Reading a minibinder's interface with a Helicobacter DUF302 protein

One lysine stands out on this target, a DUF302 domain-containing protein from an unclassified Helicobacter. It sits in a helix, where the starting 65-residue minibinder meets it with an acid, aromatic rings and a stretch of backbone. Every structure and binding outcome here is computed, not measured.

The target sequence is MRMLKALIIGLFIWQGMAMANDFTPKYDLLVKKSNKSFEDTYNALVNFLKAKDIPIFADIDHKQNAVDVKLELNPTRVVIFGNPKVGTFLMQDNQEIAFELPLRMSIWQDSKGQVFVAVNDMKKLQKIYNLKNQKVVDNISTFLTNLVNEVTK

The starting binder is MKNVSKEARDKLYYIARNSKNYTKKEMKELEKSLTIAERRELYLIFAEVGVQQGDPFMFYKYFSP

A model of the two together, with the target as the first chain:
Amino acid sequence: MRMLKALIIGLFIWQGMAMANDFTPKYDLLVKKSNKSFEDTYNALVNFLKAKDIPIFADIDHKQNAVDVKLELNPTRVVIFGNPKVGTFLMQDNQEIAFELPLRMSIWQDSKGQVFVAVNDMKKLQKIYNLKNQKVVDNISTFLTNLVNEVTK
Amino acid sequence: MKNVSKEARDKLYYIARNSKNYTKKEMKELEKSLTIAERRELYLIFAEVGVQQGDPFMFYKYFSP
Repeated sequence: MRMLKALIIGLFIWQGMAMANDFTPKYDLLVKKSNKSFEDTYNALVNFLKAKDIPIFADIDHKQNAVDVKLELNPTRVVIFGNPKVGTFLMQDNQEIAFELPLRMSIWQDSKGQVFVAVNDMKKLQKIYNLKNQKVVDNISTFLTNLVNEVTK
Repeated sequence: MKNVSKEARDKLYYIARNSKNYTKKEMKELEKSLTIAERRELYLIFAEVGVQQGDPFMFYKYFSP
């Protein structure tokens, strides 16, 4: 029993190191349930971004894309938005964060009809990319959480 | 990298804290009039002040691309 427990603990540590070798998965989301329907959640997002003069770089209808290739998917949409006058500061700290930019919100409806949104978790991105500009990180983090609250209420 | 004087930075803080007294057009004129270093400070100061005032969208109101 003691040797088996020690072997299991050692195995977990070794497996964690092996999975971190040449490829590191990045998971950096904040998720919230919407009190609106899927379409009302999506419209609230787009209308809010337009009212605040925030550029939309892409609007990706994953359900429609799935239907176009004869596959099934519950409603799933991603809106990509941002402003380079803010995002440039993040890339000045660490150019590798360009992979995560522009920022985005995903909106989906699950099999039970519940609607959710997700945005980037800037606190996790700050740790992952060693971001130094706290003023910008705080602004983007507060911006995203306030946006989710407005869109989902 | 050229520094921004304390006096210039203090003026930018004043403008950000009193942003409601300015139009979008006036803010765009200000943006155009600044050096590269001052413009960087403008963006950082508006980002900071917006959070402090509970309006993180303040930056985007004035300085769309």

That lysine is the target's Lys85. Each mutant below is compared with the parent sequence, meaning the best design so far. Replacements are always in the binder.

Would you expect R40Q to loosen the binder's hold on the target? No, the predicted hold is about the same. In the binder's third helix, glutamine rests against the target's Phe89 as arginine did and adds a hydrogen bond to nearby Gln92. The new bond brings no evident gain, and Arg40 stays.

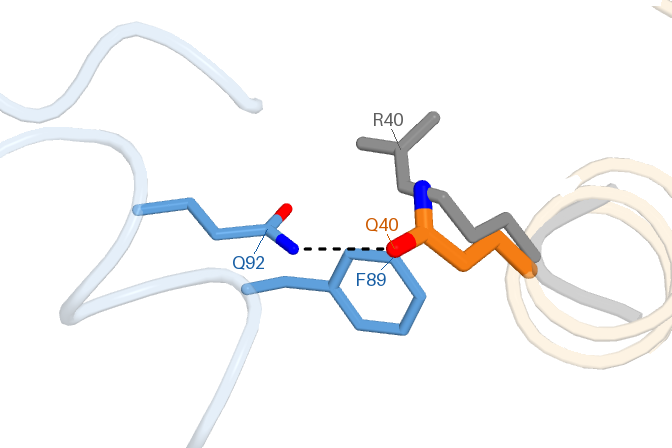
R40Q beside the target's Phe89 and Gln92, with the old side chain gray, the new one orange and target residues blue. The close-ups each come from a single predicted structure, whose polar contacts are dashed; the text goes by what most predictions agree on, which may be fewer bonds.

What effect does A47L have on affinity? Predicted affinity increases greatly. Alanine, in the third helix, touches the target's Asn139 and makes a backbone hydrogen bond to it. Leucine keeps both and also reaches the target's Val86, probably filling a hydrophobic space that a methyl group leaves open. This mutant becomes the parent sequence.

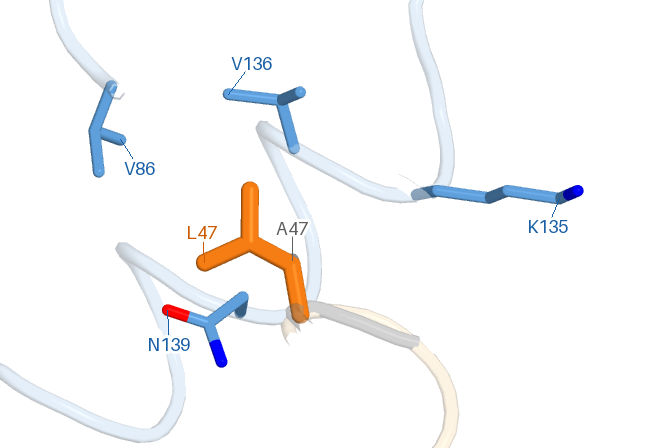
A47L with the target's Val86, Lys135, Val136 and Asn139.

How would F59Y change engagement with the target? It weakens predicted engagement sharply, leaving no reliable binding arrangement. Phe59, in the binder's fourth helix, lies against the target's Lys85 and Val86. Tyrosine adds only a hydroxyl, which suggests that this spot has little tolerance for extra bulk or polarity.

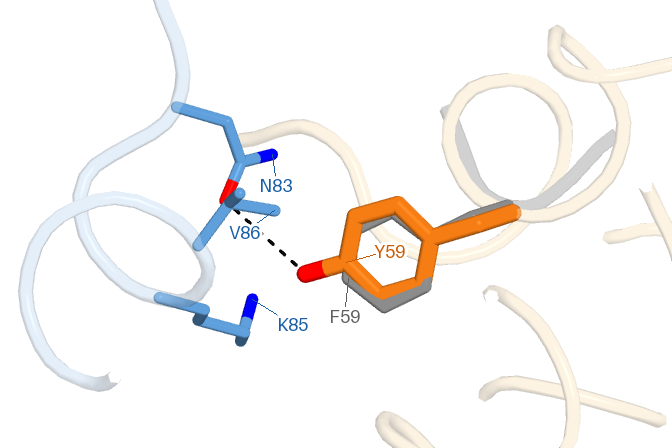
F59Y with the target's Asn83, Lys85 and Val86.

Would you expect E31Q+V51Q+F63W to loosen the hold? Yes, the predicted hold is far looser, and the binder cannot be placed with confidence. In the parent, Glu31 of the second helix forms a salt bridge with the target's Lys85, Val51 touches its Asn139, and Phe63 makes a backbone hydrogen bond to its Asn83. The lost charge or either larger side chain could be responsible.

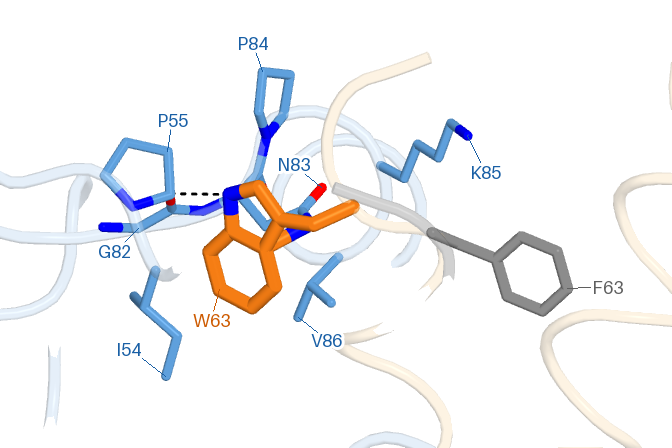
F63W with the target's Pro55, Asn83, Pro84 and Lys85.

What does R40L+F57V do to affinity? Predicted affinity decreases. Leucine still meets the target's Phe89. Phe57, in the binder's fourth helix, spans the target's Phe48, Lys52, Phe143, Asn146 and Leu147, and valine falls short of the last two. The binder's Pro56 and Tyr60 also lose some packing, so the smaller residue at 57 is the likelier cause.

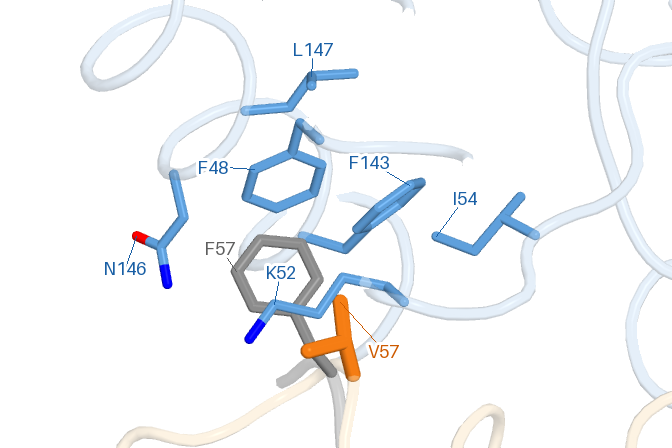
F57V with the target's Phe48, Lys52, Phe143, Asn146 and Leu147.

How would R40Q+L47M+F57D alter engagement? It weakens predicted engagement. Gln40 again bonds to the target's Gln92, and Met47 extends to its Phe89 and Val136. Asp57 gains a salt bridge with the target's Lys52 but gives up the hydrophobic neighbors, while the binder's Pro56 loses its backbone bond to the target's Asn139. An ion pair seems a poor trade for a well-packed ring, though the replacements cannot be separated.

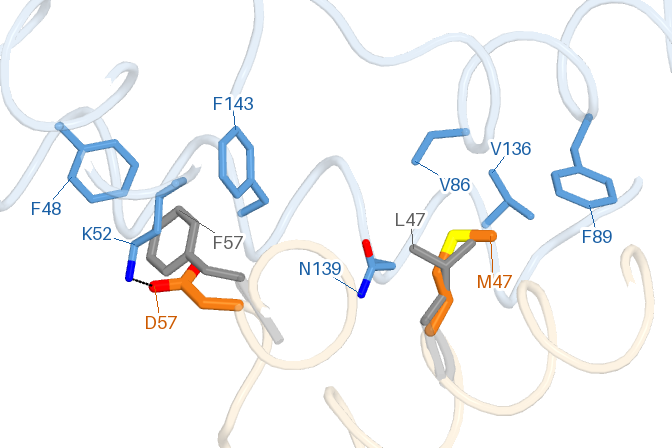
F57D and L47M with the target's Phe48, Lys52, Val86, Phe89 and Phe143.

Would you expect Y43V+L44Y+F63A to loosen the hold? Yes, it loosens greatly in the prediction, with no dependable complex. In the parent's third helix, Tyr43 covers the target's Lys85 and Phe89, and Leu44 also meets that phenylalanine. Moving the ring one position along may spoil this fit, but the binder's Phe63 loses its ring too.

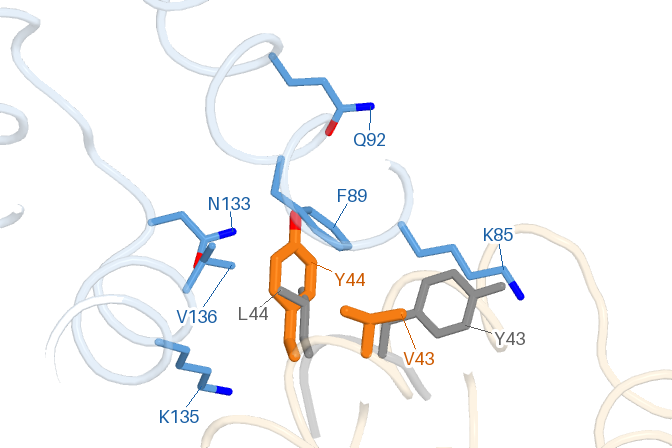
L44Y and Y43V, laid onto the parent's pose, with the target's Lys85, Phe89 and Lys135.

How does affinity respond to L44V+E48Q? Predicted affinity increases. Val44 keeps leucine's contact with the target's Phe89 and adds one with its Lys135. Gln48, also in the third helix, still leans on that lysine but loses the salt bridge. The binder's Lys28 no longer sits near the target's Lys85, which may ease repulsion. Both replacements enter the parent sequence, with the credit unresolved.

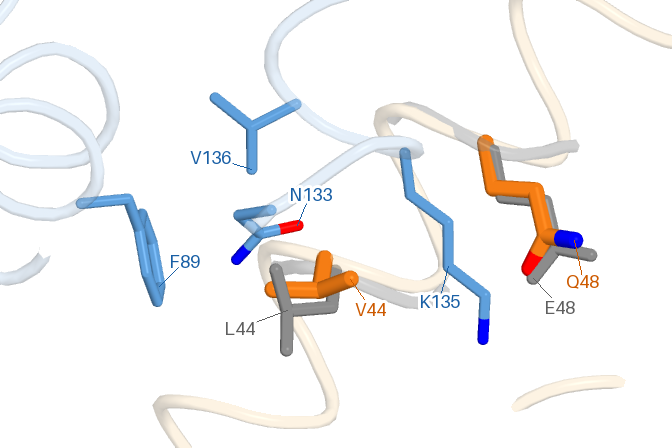
L44V and E48Q with the target's Phe89, Asn133, Lys135 and Val136.

How would E31K+Q48A+F57L change engagement? Predicted engagement is much weaker, and no trustworthy pose emerges. Lys31 puts a positive charge where the parent pairs with the target's Lys85, Ala48 removes most of a side chain touching its Lys135, and Leu57 replaces the ring beside its Phe48 and Phe143. Any of these could hurt.

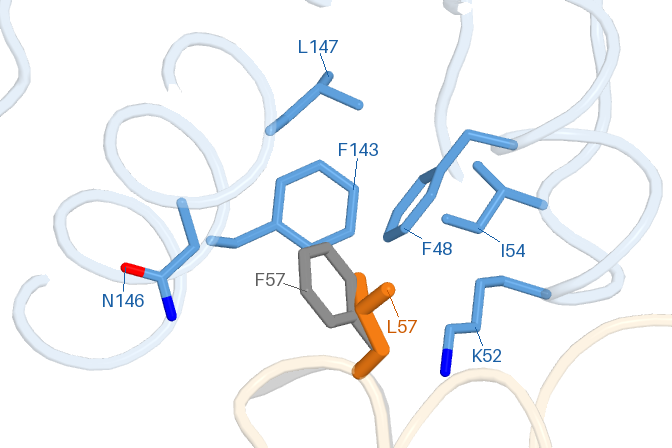
F57L, laid onto the parent's pose, with the target's Phe48, Ile54, Phe143 and Leu147.

Would you expect L47M+Q48E to loosen the hold? Yes, the predicted hold loosens. Yet methionine keeps leucine's contacts and adds the target's Phe89 and Val136, while glutamate restores the salt bridge to its Lys135. The contacts do not explain this loss, a reminder that touching more need not mean fitting better.

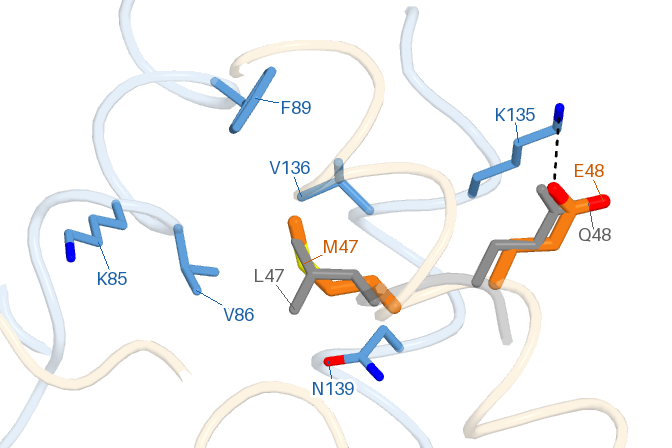
L47M and Q48E with the target's Val86, Phe89, Lys135, Val136 and Asn139.

What is the effect of R40I+V51Y+F59W on affinity? Predicted affinity falls steeply, and the binder's placement becomes uncertain. The parent residues touch the target's Phe89, Asn139 and the Lys85–Val86 pair, respectively. Crowding by tryptophan would agree with the earlier tyrosine result at 59, although the bulky Tyr51 or branched Ile40 may contribute.

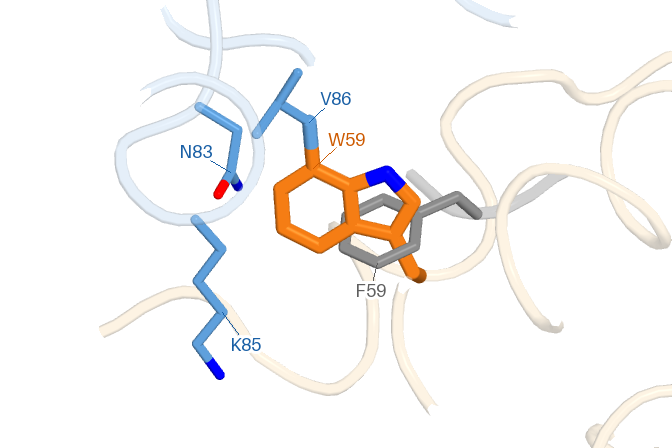
F59W with the target's Asn83, Lys85 and Val86.

How would F57T affect engagement? It weakens predicted engagement. Threonine still touches the target's Phe48, Lys52 and Phe143 but misses its Ile54, Asn146 and Leu147. The binder's Pro56 and Tyr60 lose packing, and a new hydrogen bond from its Gln48 to the target's Lys135 does not compensate. This lone replacement isolates position 57, where the broad ring appears to fill the patch and steady its neighbors.

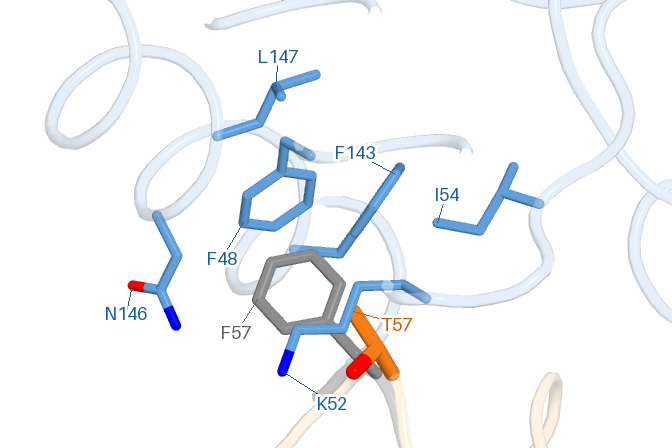
F57T with the target's Phe48, Lys52, Ile54, Phe143, Asn146 and Leu147.

Would you expect N3G+R40E+Q48E to loosen the hold? No, the predicted hold is essentially unchanged. Position 3, in a binder loop, has no lasting target contact before or after. Glu40 keeps the target's Phe89 and bonds to its Gln92, and Glu48 regains the salt bridge with its Lys135. These polar additions bring no net benefit here, so the parent stays.

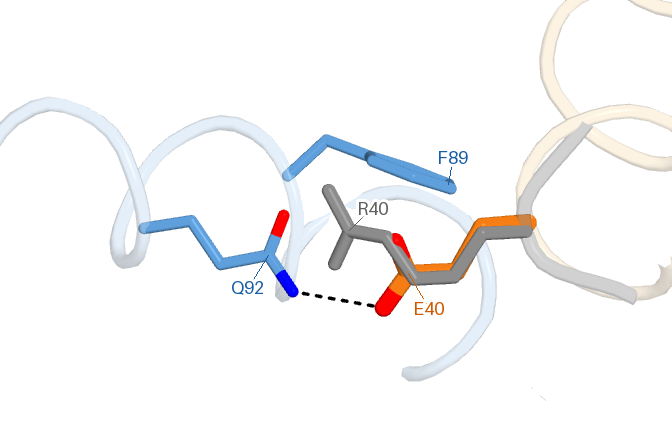
R40E with the target's Phe89 and Gln92.

What does Y13E+P56N do to affinity? Predicted affinity drops heavily, with no convincing bound arrangement. The parent's Tyr13, in the first helix, hydrogen-bonds to the target's Lys135. Its Pro56, in the loop before the fourth helix, nestles against the target's Thr142, Phe143 and Asn146 and makes a backbone bond to Asn139. Proline's rigidity may shape this turn, but losing the tyrosine could matter too.

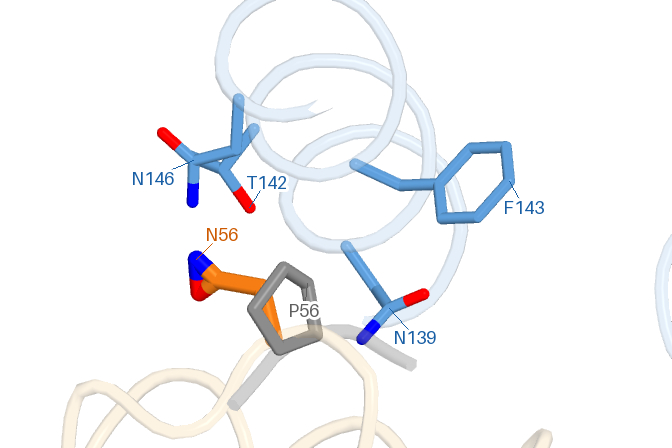
P56N with the target's Asn139, Thr142, Phe143 and Asn146.

How would Q48Y+V51H+F57S change engagement? It greatly weakens predicted engagement. Tyr48 still lies on the target's Lys135, and His51 reaches beyond its Asn139 to Asp138 and Thr142, hydrogen-bonding to the threonine. Ser57 bonds to the target's Lys52 but loses its Phe48, Ile54, Asn146 and Leu147, and the binder's Lys28 again nears the target's Lys85. New hydrogen bonds apparently cannot offset the lost packing and possible repulsion.

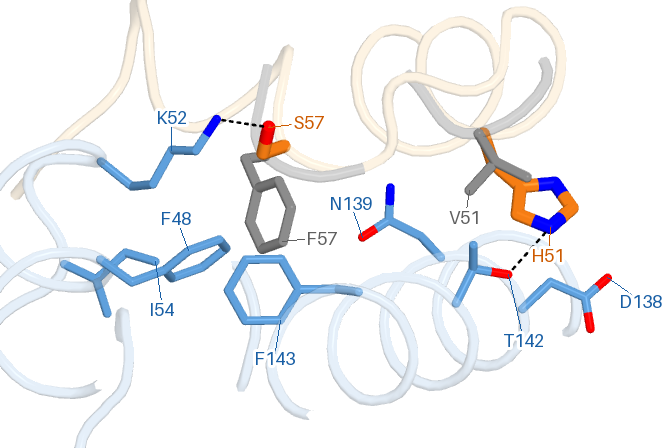
F57S and V51H with the target's Phe48, Lys52, Asp138, Thr142 and Phe143.

Would you expect L47Q+F63L to loosen the hold? Yes, the prediction is far looser and offers no reliable pose. Glutamine brings a polar amide to where Leu47 meets the target's hydrophobic Val86, a plausible mismatch. Leucine also replaces the binder's Phe63, whose backbone bonds to the target's Asn83, so the blame is uncertain.

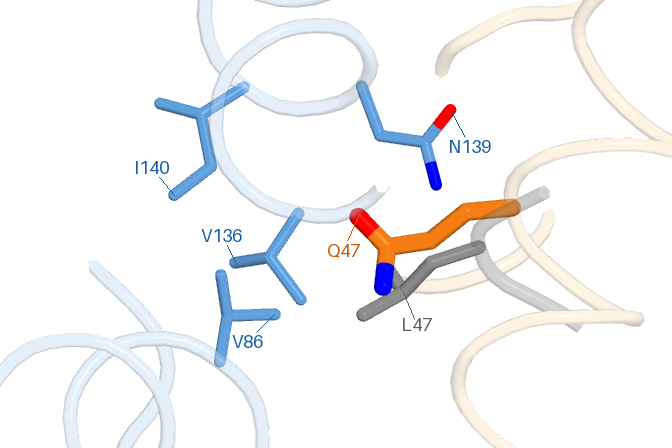
L47Q with the target's Val86, Val136, Asn139 and Ile140.

What effect does R40S+Y43E+Q48M have on affinity? Predicted affinity decreases greatly, and the complex is poorly defined. Ser40 and Glu43 strip bulk from the binder residues covering the target's Phe89, while Met48 changes a partner of its Lys135. Glu43 might attract the target's Lys85, but probably cannot replace tyrosine's flat packing surface.

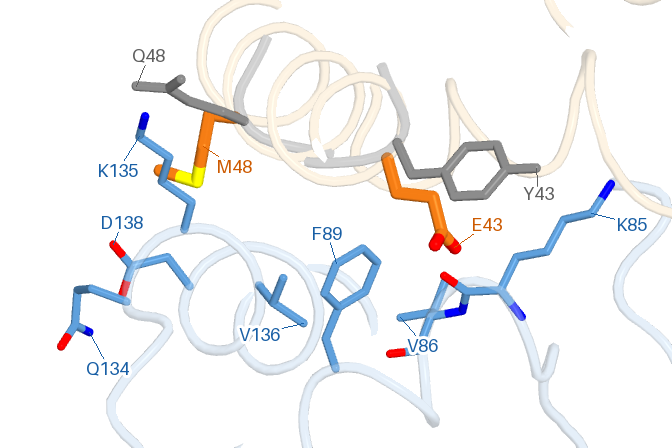
Y43E and Q48M, laid onto the parent's pose, with the target's Lys85, Phe89 and Lys135.

How would M27I+R40E+Q48E change engagement? It strengthens predicted engagement. Glu40 keeps the target's Phe89 and bonds to its Gln92, and Glu48 pairs with its Lys135, just as in the neutral mutant containing N3G. Position 27, in the binder's second helix, has no steady target contact as either residue. Isoleucine might help the binder's own fold, but the contacts do not explain the gain. All three replacements join the parent sequence.

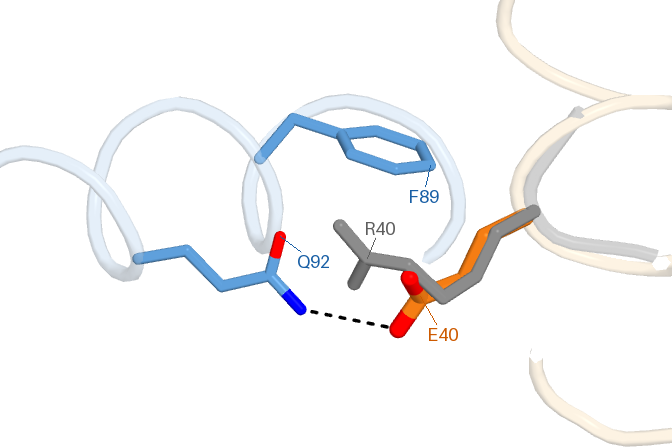
R40E with the target's Phe89 and Gln92.

Would you expect L47W+S64W to loosen the hold? Yes, the predicted hold loosens drastically, leaving no credible placement. The binder's Leu47 fits against the target's Val86 and Asn139, and its Ser64, in the terminal loop, makes a backbone bond to the target's Lys85. Tryptophan may be too large for either spot.

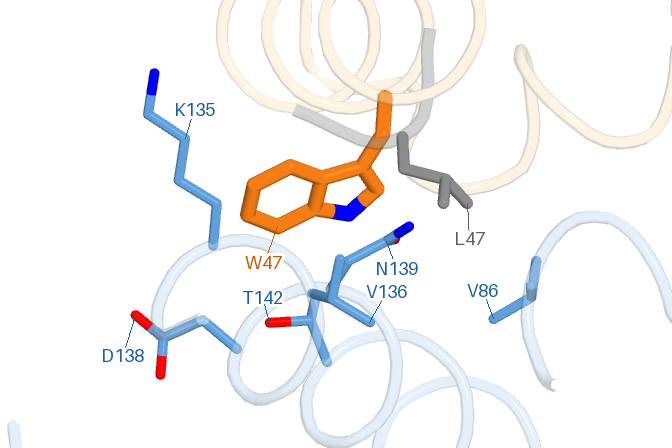
L47W with the target's Val86, Lys135, Val136 and Asn139.

The best design overall carries M27I+R40E+L44V+A47L, with position 48 back at its original glutamate. Its modelled interface is confident, and it is predicted to bind far better than the starting binder.

Its sequence is MKNVSKEARDKLYYIARNSKNYTKKEIKELEKSLTIAEREELYVIFLEVGVQQGDPFMFYKYFSP

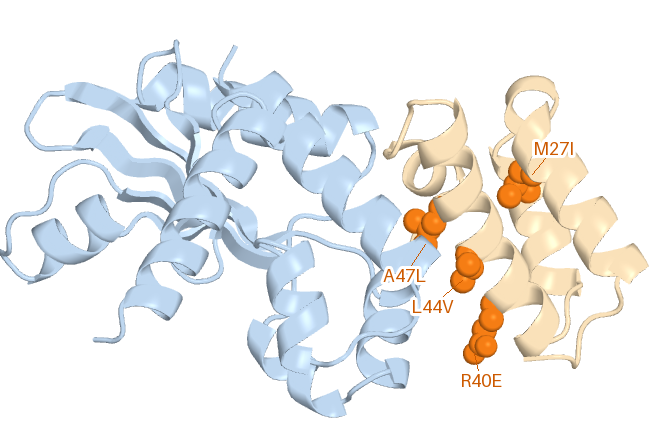
The final complex, with the target pale blue, the binder pale orange and side chains that differ from the start as orange spheres.

The predictions favor well-fitted hydrophobic packing on this target. The clearest preferences, each shown by a lone replacement, are leucine over alanine at binder position 47 against the target's Val86, phenylalanine at 57 in the patch around its Phe48 and Phe143, and phenylalanine over tyrosine at 59 beside its Lys85.

Evidence from combined replacements is less certain. It favors keeping the binder's Tyr43 and a compact Val44 at the target's Phe89, a small Val51 and rigid Pro56 near its Asn139, and an acidic Glu31 facing its Lys85. It also favors leaving Tyr13 and the loop around Phe63 and Ser64 intact. The binder's Tyr60 and Pro65 complete the interface but go untested. Position 40 accepts arginine, glutamine or glutamate, and 48 accepts glutamate or glutamine.

The predictions argue against shrinking position 57, enlarging 59, placing polar or oversized residues at 47, bringing positive charge near the target's Lys85, and trading hydrophobic packing for an extra hydrogen bond or salt bridge.